User: The target is a lectin from the Terrabacteria group, and the binder is an antibody Fv.
Target: MVKMEVSFQGRGRLLGQEITDTGTYWQTIRPGGILYGEGHVLFMTSAGDIVDWVGGGIGRPIGPGYKASYGVWGSAQTSSEKLARLGQVADVLEYEVEEDGSYRWTMWEWIGGGMSAEEAASAR
Starting design: VH: QVQLVQSGAEVKKPGSSVKVSCKASGGSLRGFWISWVRQAPGQGLEYLGEVEPEDGLTNYNKKFKGRVTITADKSTSTAYMELSSLRSEDTAVYYCARGGFFLAVGDPNLDYWGQGTMVTVSS VL: DVVMTQSPLSLPVTLGQPASISCRSSQSLLYPYVPNWVNWFQQRPGQSPRRLIYKASDRASGVPDRFSGSGSGTDFTLKISRVEAEDVGVYYCMQMLMVTPTFGQGTKLEIK

Backbone model:
């Protein structure tokens, strides 16, 4: 089974604050060309808050080149009081990769007890 | 190969504004952030901010908050940096550079730079 | 903001000899599962900066193998195994881990 290690760095916003997102994930290809990955992300705010995130996802090729769409899940830990709620909910993300390998994602907090989510972060 | 071509040199008076353009040729800005960095004569490099051309998202160095505006026009593959309330210490060469990152091997952050635009602020 | 401090600021070198430039960050840039987001740039006289090294140790495309980078945490080093005449210029380190990227003050390499 082939594993691909992907390092990344992006910029975006988390609960209205400017952030960097960076980390590493490892991806394998499952039967039928389904992409599976697990990874770790560090979010850093300009105010010095640090958020550790871990998660995984399932992706499907949807076009030529690297074009693929992923459903992603995860959770965060942080000692920041301003961002404490991120450690109290699950996350769901939409993660999209274009033909040329550029990407974007949007993260929502999944509150539980129903089919609801709130957008918490996004990056490109 | 992508090339970043900037607008020409400008001479400005204190208190005015300048707008520098950065056009991608031989490729597209789609999927990349465009960063702006300046260099005063005989001095080092200083980050100003950046824009993501698809959605117009920006990130600014707080040192320049309120004076710098960075925008992009995705239809022309051109990014712009406007600096207002110019002072003599804003005299510098202003560079644009390609930012962002790809999956896979390599990191395009600041991998291609424009030729630079000299902005001179004098009374 | 993270301060990147380069040493030395001026570096005269004899052609064919090695050169080494140090860069120190004001706080550790080492985090689990996070690449070392430190870049090195070369700026030849009258030219735009050119990226030499990214992720502390990876050479950019088209950069000769006499350039190498190393380091982690707070201490980063750029080495040139054999200095050539075309290497004259100013070298900058830069961190891109934090929200605001910051550059070192530069090291001017000169041929003696």
């Amino acid at each position: 089974m082939v594993k691909m290690e992907v390092s990344f760095q992006g910029r975006g916003r988390l609960l209205g604050q400017e952030i960097t997102d960076t980390g590493t994930y490892w991806q394998t290809i499952r039967p039928g060309g389904i992409l599976y990955g697990e990874g770790h992300v560090l979010f850093m705010t300009s105010a010095g808050d640090i958020v550790d995130w871990v998660g995984g996802g399932i992706g499907r090729p949807i076009g030529p080149g690297y074009k693929a769409s992923y459903g992603v899940w995860g959770s965060a830990q942080t000692s920041s009081e301003k961002l404490a709620r991120l450690g109290q909910v699950a996350d769901v993300l939409e993660y999209e990769v274009e033909e040329d390998g550029s990407y974007r994602w949007t993260m929502w907090e999944w509150i539980g007890g129903g089919m609801s989510a709130e957008e918490a972060a996004s990056a490109r | 190969q992508v090339q970043l071509v900037q607008s020409g040199a400008e001479v400005k008076k204190p208190g005015s504004s300048v707008k520098v353009s950065c056009k991608a040729s031989g490729g597209s800005l789609r999927g990349f952030w465009i960063s702006w960095v300046r260099q005063a004569p005989g001095q080092g490099l200083e980050y100003l901010g950046e824009v993501e051309p698809e959605d117009g998202l920006t990130n600014y160095n707080k040192k320049f908050k309120g004076r710098v505006t960075i925008t992009a026009d995705k239809s022309t593959s051109t990014a712009y940096m406007e600096l207002s309330s110019l002072r003599s210490e804003d005299t510098a060469v202003y560079y644009c550079a390609r930012g962002g990152f790809f999956l896979a091997v390599g990191d395009p952050n600041l991998d291609y730079w424009g030729q630079g635009t000299m902005v001179t602020v004098s009374s | 903001d993270v301060v990147m401090t380069q040493s030395p600021l001026s570096l005269p070198v004899t052609l064919g000899q090695p050169a080494s430039i140090s860069c120190r960050s004001s706080q550790s840039l080492l985090y689990p599962y996070v690449p070392n987001w430190v870049n090195w740039f070369q700026q030849r006289p009258g030219q735009s900066p050119r990226r030499l090294i990214y992720k502390a140790s990876d050479r950019a495309s088209g950069v000769p193998d006499r350039f190498s980078g190393s380091g982690s945490g707070t201490d980063f080093t750029l080495k040139i195994s054999r200095v050539e005449a075309e290497d004259v210029g100013v070298y900058y380190c830069m961190q891109m881990l934090m929200v605001t990227p910051t550059f070192g003050q530069g090291t001017k390499l000169e041929i003696k």
How does the design sit?

Model: It lies mainly against the target's strands. All structures and binding effects here are computed, not measured in a laboratory. Numbering is sequential along each chain; H: and L: mark the binder's heavy and light chains, and target residues have no prefix.

H:Glu50 forms a salt bridge with Arg11, as H:Glu52 and H:Asp55 do with Arg124. CDR-H3 reaches Val6, Gln9 and Gly101, CDR-L1 covers a hydrophobic patch around Leu42, and CDR-L3 runs along Glu18 to Thr20.

User: What about tyrosine in place of H:Asn109 and phenylalanine in place of L:Leu97?

Model: The asparagine, in CDR-H3, hydrogen-bonds to Gln9; the leucine, in CDR-L3, touches Met44 and makes a backbone hydrogen bond to Thr20. This candidate ranks lower than the start, which remains the parent sequence. Of those contacts only the Thr20 bond survives, suggesting that the rings fit less well.

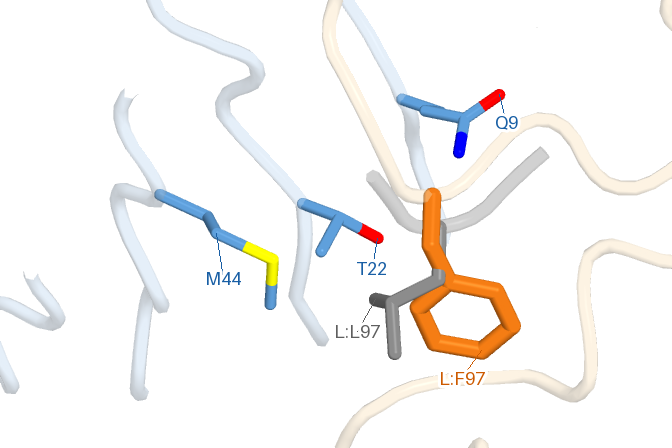
Phenylalanine (orange) in place of L:Leu97 (gray), with target residues Gln9, Thr22 and Met44 in blue. The close-ups each come from a single predicted structure, whose polar contacts are dashed; the text goes by what most predictions agree on, which may be fewer bonds.

User: And valine in place of H:Leu103, with leucine in place of L:Tyr31?

Model: H:Leu103 in CDR-H3 contacts Val6 and Val97 and pairs backbones with Gly101; L:Tyr31 in CDR-L1 covers Leu42, Met44 and Ile50. The candidate is predicted to bind much more weakly and is dropped. Valine keeps those contacts and adds Tyr103, but L:Leu31 misses Ile50, and L:Met98 leaves Met44. Thinner coverage of the hydrophobic patch may be responsible.

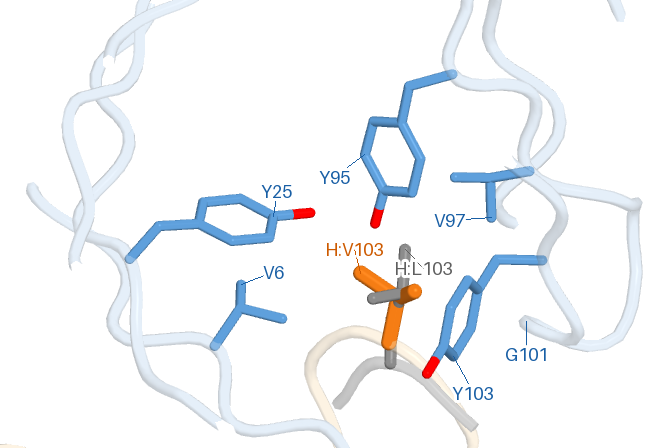
Valine in place of H:Leu103, near Val6, Val97 and Tyr103.

User: What of phenylalanine in place of H:Gly99 and arginine in place of H:Leu110?

Model: Neither CDR-H3 residue touches the target consistently. The predicted effect is large and positive, and both changes enter the parent sequence. The new residues make no lasting contact either, so direct contacts don't explain the gain. Elsewhere, H:Asn59 gains a hydrogen bond to Arg13, H:Phe32 meets Asp100, and H:Phe102 trades Asp100 for Tyr103, perhaps reflecting reshaped loops.

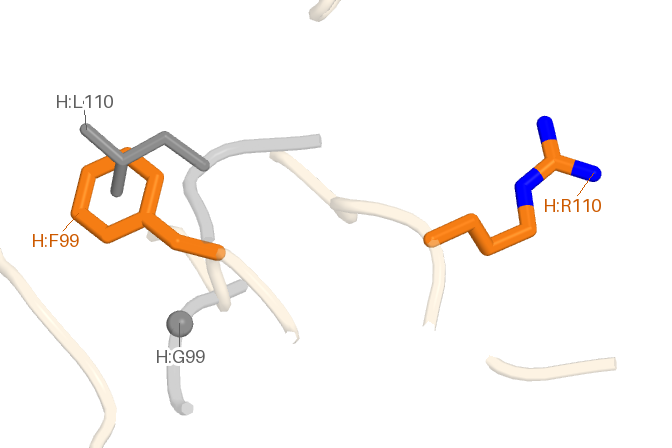
Phenylalanine in place of H:Gly99 and arginine in place of H:Leu110, with no target residue near enough to draw.

User: Tryptophan in place of H:Thr58 and lysine in place of L:Trp37?

Model: The CDR-H2 threonine's backbone bonds to Arg13. The CDR-L1 tryptophan rests on Phe8, Gln9 and Thr22, hydrogen-bonding to the last. These changes are predicted to impair binding severely and are discarded. H:Trp58 only grazes Arg13 and Glu18, while lysine loses Phe8 and the Thr22 bond. A flexible chain probably replaces a broad ring poorly, though either change could contribute.

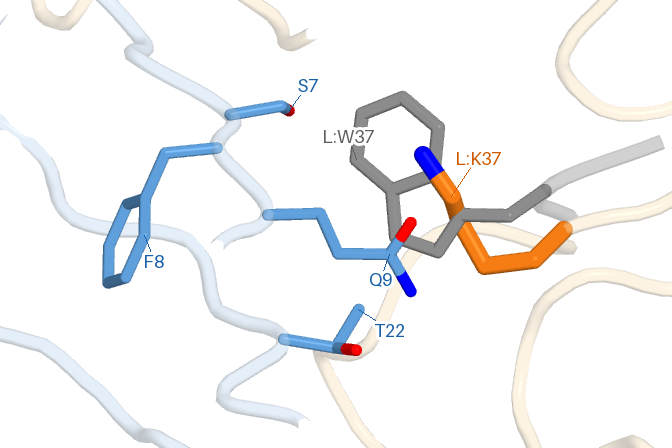
Lysine in place of L:Trp37, beside Phe8, Gln9 and Thr22.

User: How about serine in place of H:Val105 and isoleucine in place of L:Val38?

Model: The first valine, in CDR-H3, touches Val6; the second, in CDR-L1, has no stable target contact. Predicted binding is essentially unchanged, so the parent sequence stays. Serine pairs backbones with Glu5, and H:Phe102 picks up Val6, Tyr66 and Val97, possibly offsetting the lost packing.

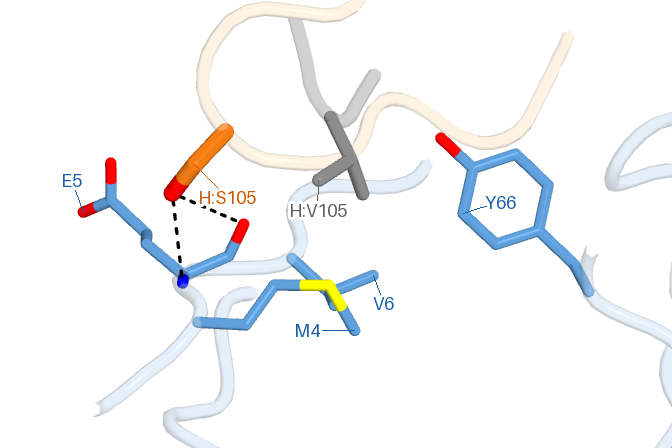
Serine in place of H:Val105, near Glu5, Val6 and Tyr66.

User: And glutamine in place of H:Trp33, with threonine in place of H:Ala104?

Model: The CDR-H1 tryptophan lies against Arg11 and Arg124, bonding to the latter's backbone; the CDR-H3 alanine pairs backbones with Ser7. This candidate ranks far lower and is set aside. Glutamine retains Arg11 and the bond but loses the Arg124 packing, and threonine merely brushes Glu5 to Ser7. Two bonds to Arg13 also vanish, so the cost may be spread across several sites.

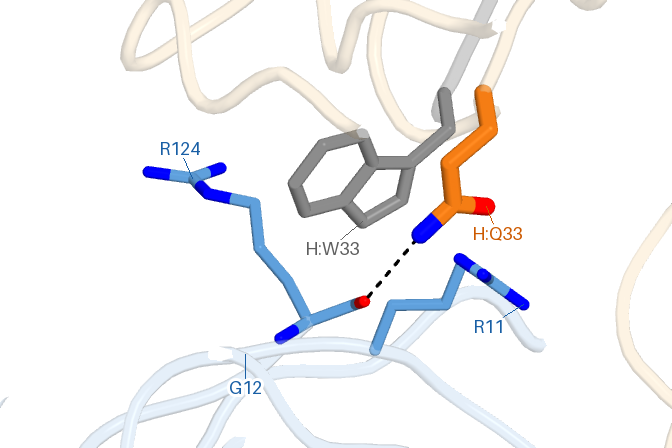
Glutamine in place of H:Trp33, with Arg11, Gly12 and Arg124.

User: What about tyrosine in place of H:Phe101 and glycine in place of H:Phe102?

Model: In the parent sequence's CDR-H3, the first ring skims Gln9, and the second contacts Ser102, Tyr103 and Arg124. The pair is predicted to improve binding, and both are carried forward. Tyrosine lies against Gln9 and Arg11 and hydrogen-bonds to Arg11. Glycine pairs backbones with Gln9, and H:Leu103 regains its Gly101 bond. Added flexibility may let the loop settle along the strand, although the changes aren't separated here.

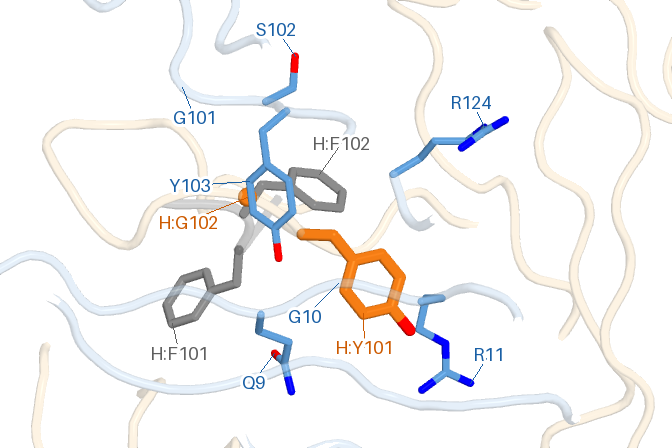
Tyrosine in place of H:Phe101 and glycine in place of H:Phe102, near Gln9, Arg11 and Tyr103.

User: Isoleucine in place of H:Leu103 and serine in place of L:Met96?

Model: The leucine now touches Val6, Val97, Gly101 and Tyr103; the CDR-L3 methionine's backbone bonds to Gln9. The predicted effect is neutral, and neither is kept. Isoleucine exchanges Val97 and Tyr103 for Tyr66, while the backbone bonds to Gly101 and Gln9 persist, which probably explains the tolerance.

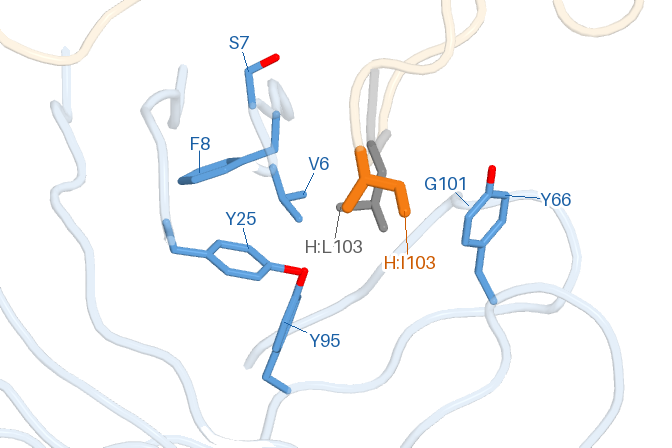
Isoleucine in place of H:Leu103, among Val6, Tyr66 and Gly101.

User: What if isoleucine in place of H:Leu103 comes with asparagine in place of L:Asp58?

Model: The leucine has those same contacts, and the CDR-L2 aspartate has no regular partner on the target. The candidate ranks about level with the parent sequence, which stands. Isoleucine swaps Val97 for Tyr66 and asparagine stays uninvolved, so the overall packing is probably similar.

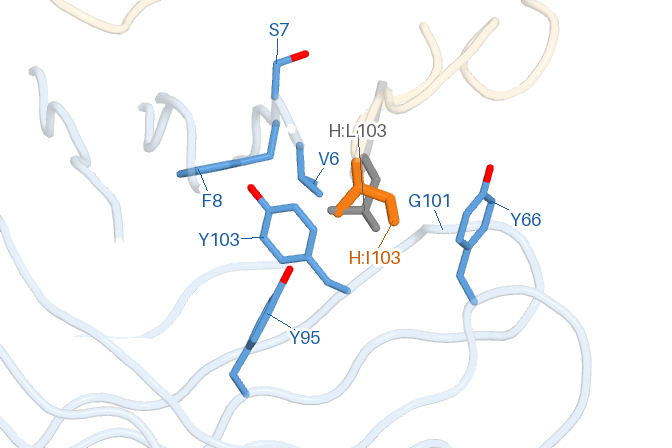
Isoleucine in place of H:Leu103, beside Val6, Tyr66 and Tyr103.

User: And isoleucine in place of H:Leu103 with serine in place of H:Ala104?

Model: The leucine sits in its hydrophobic site, next to the alanine's backbone bond with Ser7. Predicted binding hardly moves, and the parent sequence is retained. Isoleucine keeps all of leucine's partners and adds Tyr66; serine preserves the Ser7 pairing with further hydrogen bonding. The additions apparently bring little.

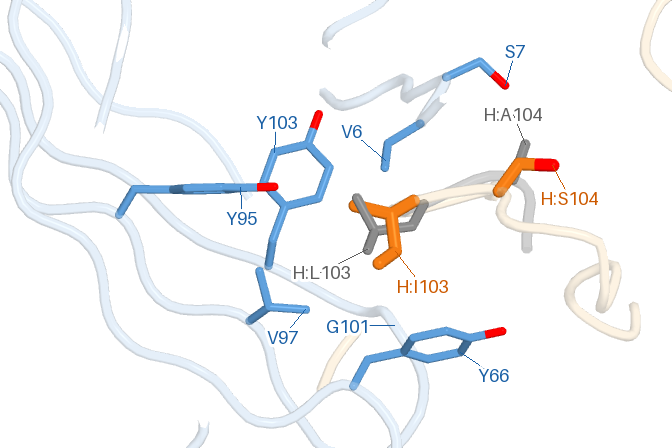
Isoleucine in place of H:Leu103 and serine in place of H:Ala104, near Val6, Ser7 and Val97.

User: How about phenylalanine in place of H:Tyr101 and valine in place of H:Ala104?

Model: The tyrosine engages Gln9 and Arg11, and the alanine bonds to Ser7. This candidate ranks about the same and isn't adopted. Phenylalanine loses Arg11 and scarcely reaches Gln9, while valine keeps the backbone bond and adds packing against Ser7. Either the tyrosine's hydroxyl matters little or the new contacts compensate.

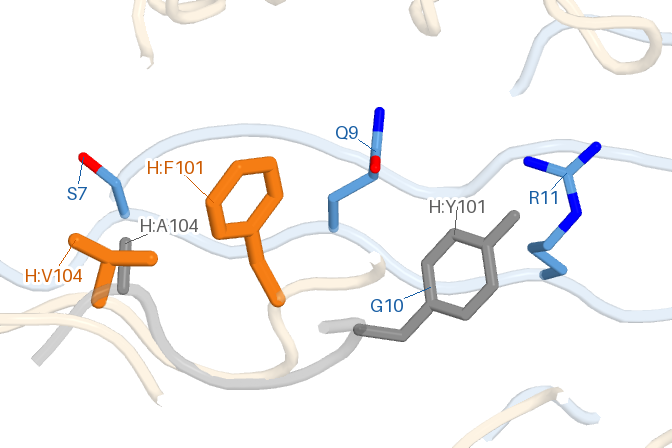
Phenylalanine in place of H:Tyr101 and valine in place of H:Ala104, with Ser7, Gln9 and Arg11.

User: Glutamate in place of H:Leu57 and arginine in place of H:Gly102?

Model: The CDR-H2 leucine grazes Arg124; the glycine pairs backbones with Gln9. The predicted effect is negative, so both are dropped. Glutamate gains a salt bridge to Arg13, but arginine touches Gly101 and gives up the Gln9 bond. Losing that pairing may outweigh the new charge attraction.

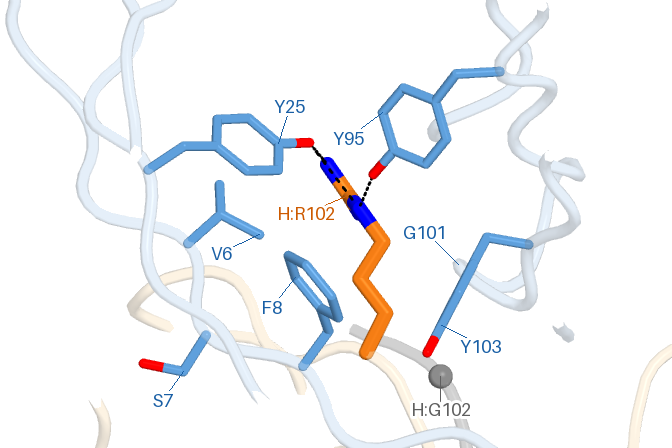
Arginine in place of H:Gly102, near Phe8, Gly101 and Tyr103.

User: What of tyrosine in place of H:Asn59 and threonine in place of L:Tyr33?

Model: The CDR-H2 asparagine hydrogen-bonds to Arg13. The CDR-L1 tyrosine lies against Trp26 and His40, its backbone bonding to Thr24. The candidate is predicted to bind more weakly and isn't kept. H:Tyr59 trades Arg13 for Arg11 and Glu18, and threonine retains only His40. Lost hydrogen bonds and aromatic packing plausibly both count.

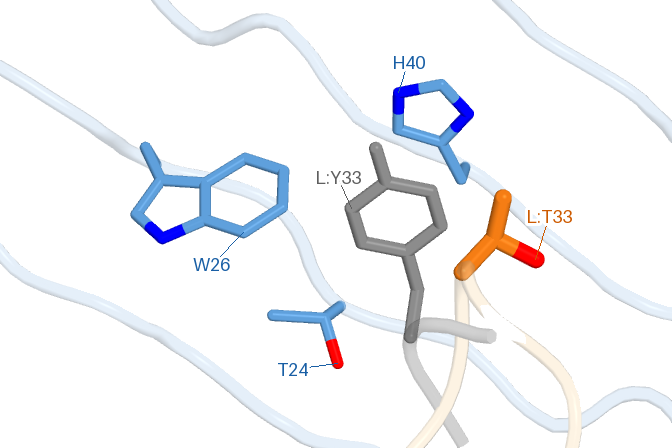
Threonine in place of L:Tyr33, beside Thr24, Trp26 and His40.

User: And tyrosine in place of L:Trp37, with tryptophan in place of L:Val99?

Model: L:Trp37 covers Phe8, Gln9 and Thr22; the CDR-L3 valine touches Glu18, Ile19, Thr45 and Ser46, with a backbone bond to Arg11. The candidate ranks far lower, leaving the parent sequence intact. Tyrosine bonds to Phe8's backbone but loses the Phe8 packing and Thr22 bond, and L:Trp99 loses Glu18 and Ile19. One ring may be too small and the other too bulky.

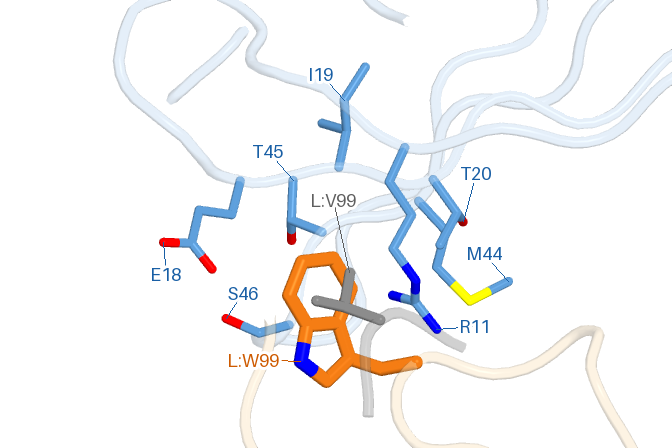
Tryptophan in place of L:Val99, among Glu18, Ile19, Thr45 and Ser46.

User: Which design ranks highest overall?

Model: The current parent sequence: VH: QVQLVQSGAEVKKPGSSVKVSCKASGGSLRGFWISWVRQAPGQGLEYLGEVEPEDGLTNYNKKFKGRVTITADKSTSTAYMELSSLRSEDTAVYYCARFGYGLAVGDPNRDYWGQGTMVTVSS VL: DVVMTQSPLSLPVTLGQPASISCRSSQSLLYPYVPNWVNWFQQRPGQSPRRLIYKASDRASGVPDRFSGSGSGTDFTLKISRVEAEDVGVYYCMQMLMVTPTFGQGTKLEIK

It carries phenylalanine in place of H:Gly99, tyrosine in place of H:Phe101, glycine in place of H:Phe102 and arginine in place of H:Leu110. It is predicted to bind much more tightly than the start, with a confidently modelled interface.

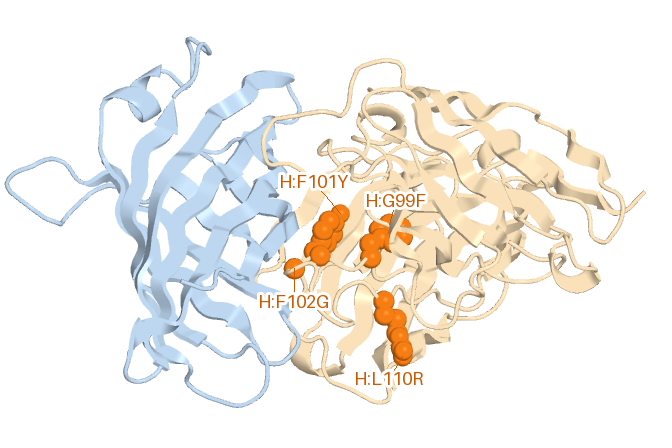
The final complex, with the target pale blue, the binder pale orange and changed side chains as orange spheres.

User: What does this target want from a binder?

Model: The predictions favor a CDR-H3 whose backbone pairs with Ser7, Gln9 and Gly101, with glycine at H:102 and leucine or isoleucine at H:103. They also favor H:Phe99 and H:Arg110 together, probably for loop shape. Tyrosine or phenylalanine appears acceptable at H:101, as does alanine, serine or valine at H:104.

Around that loop, they favor aromatic rings: L:Tyr31 over Leu42, Met44 and Ile50, L:Tyr33 against Trp26 and His40, L:Trp37 on Phe8 and Thr22, and H:Trp33 on Arg11. Acidic H:Glu50 and H:Asp55, never varied, meet Arg11 and Arg124, while H:Thr58 and H:Asn59 hydrogen-bond to Arg13 and compact L:Val99 fits by Ile19.

They disfavor shrinking those rings, putting large aromatics at H:58, H:59, H:109, L:97 or L:99, and disrupting the backbone pairing. Because the changes come in pairs, each single-position preference remains an inference.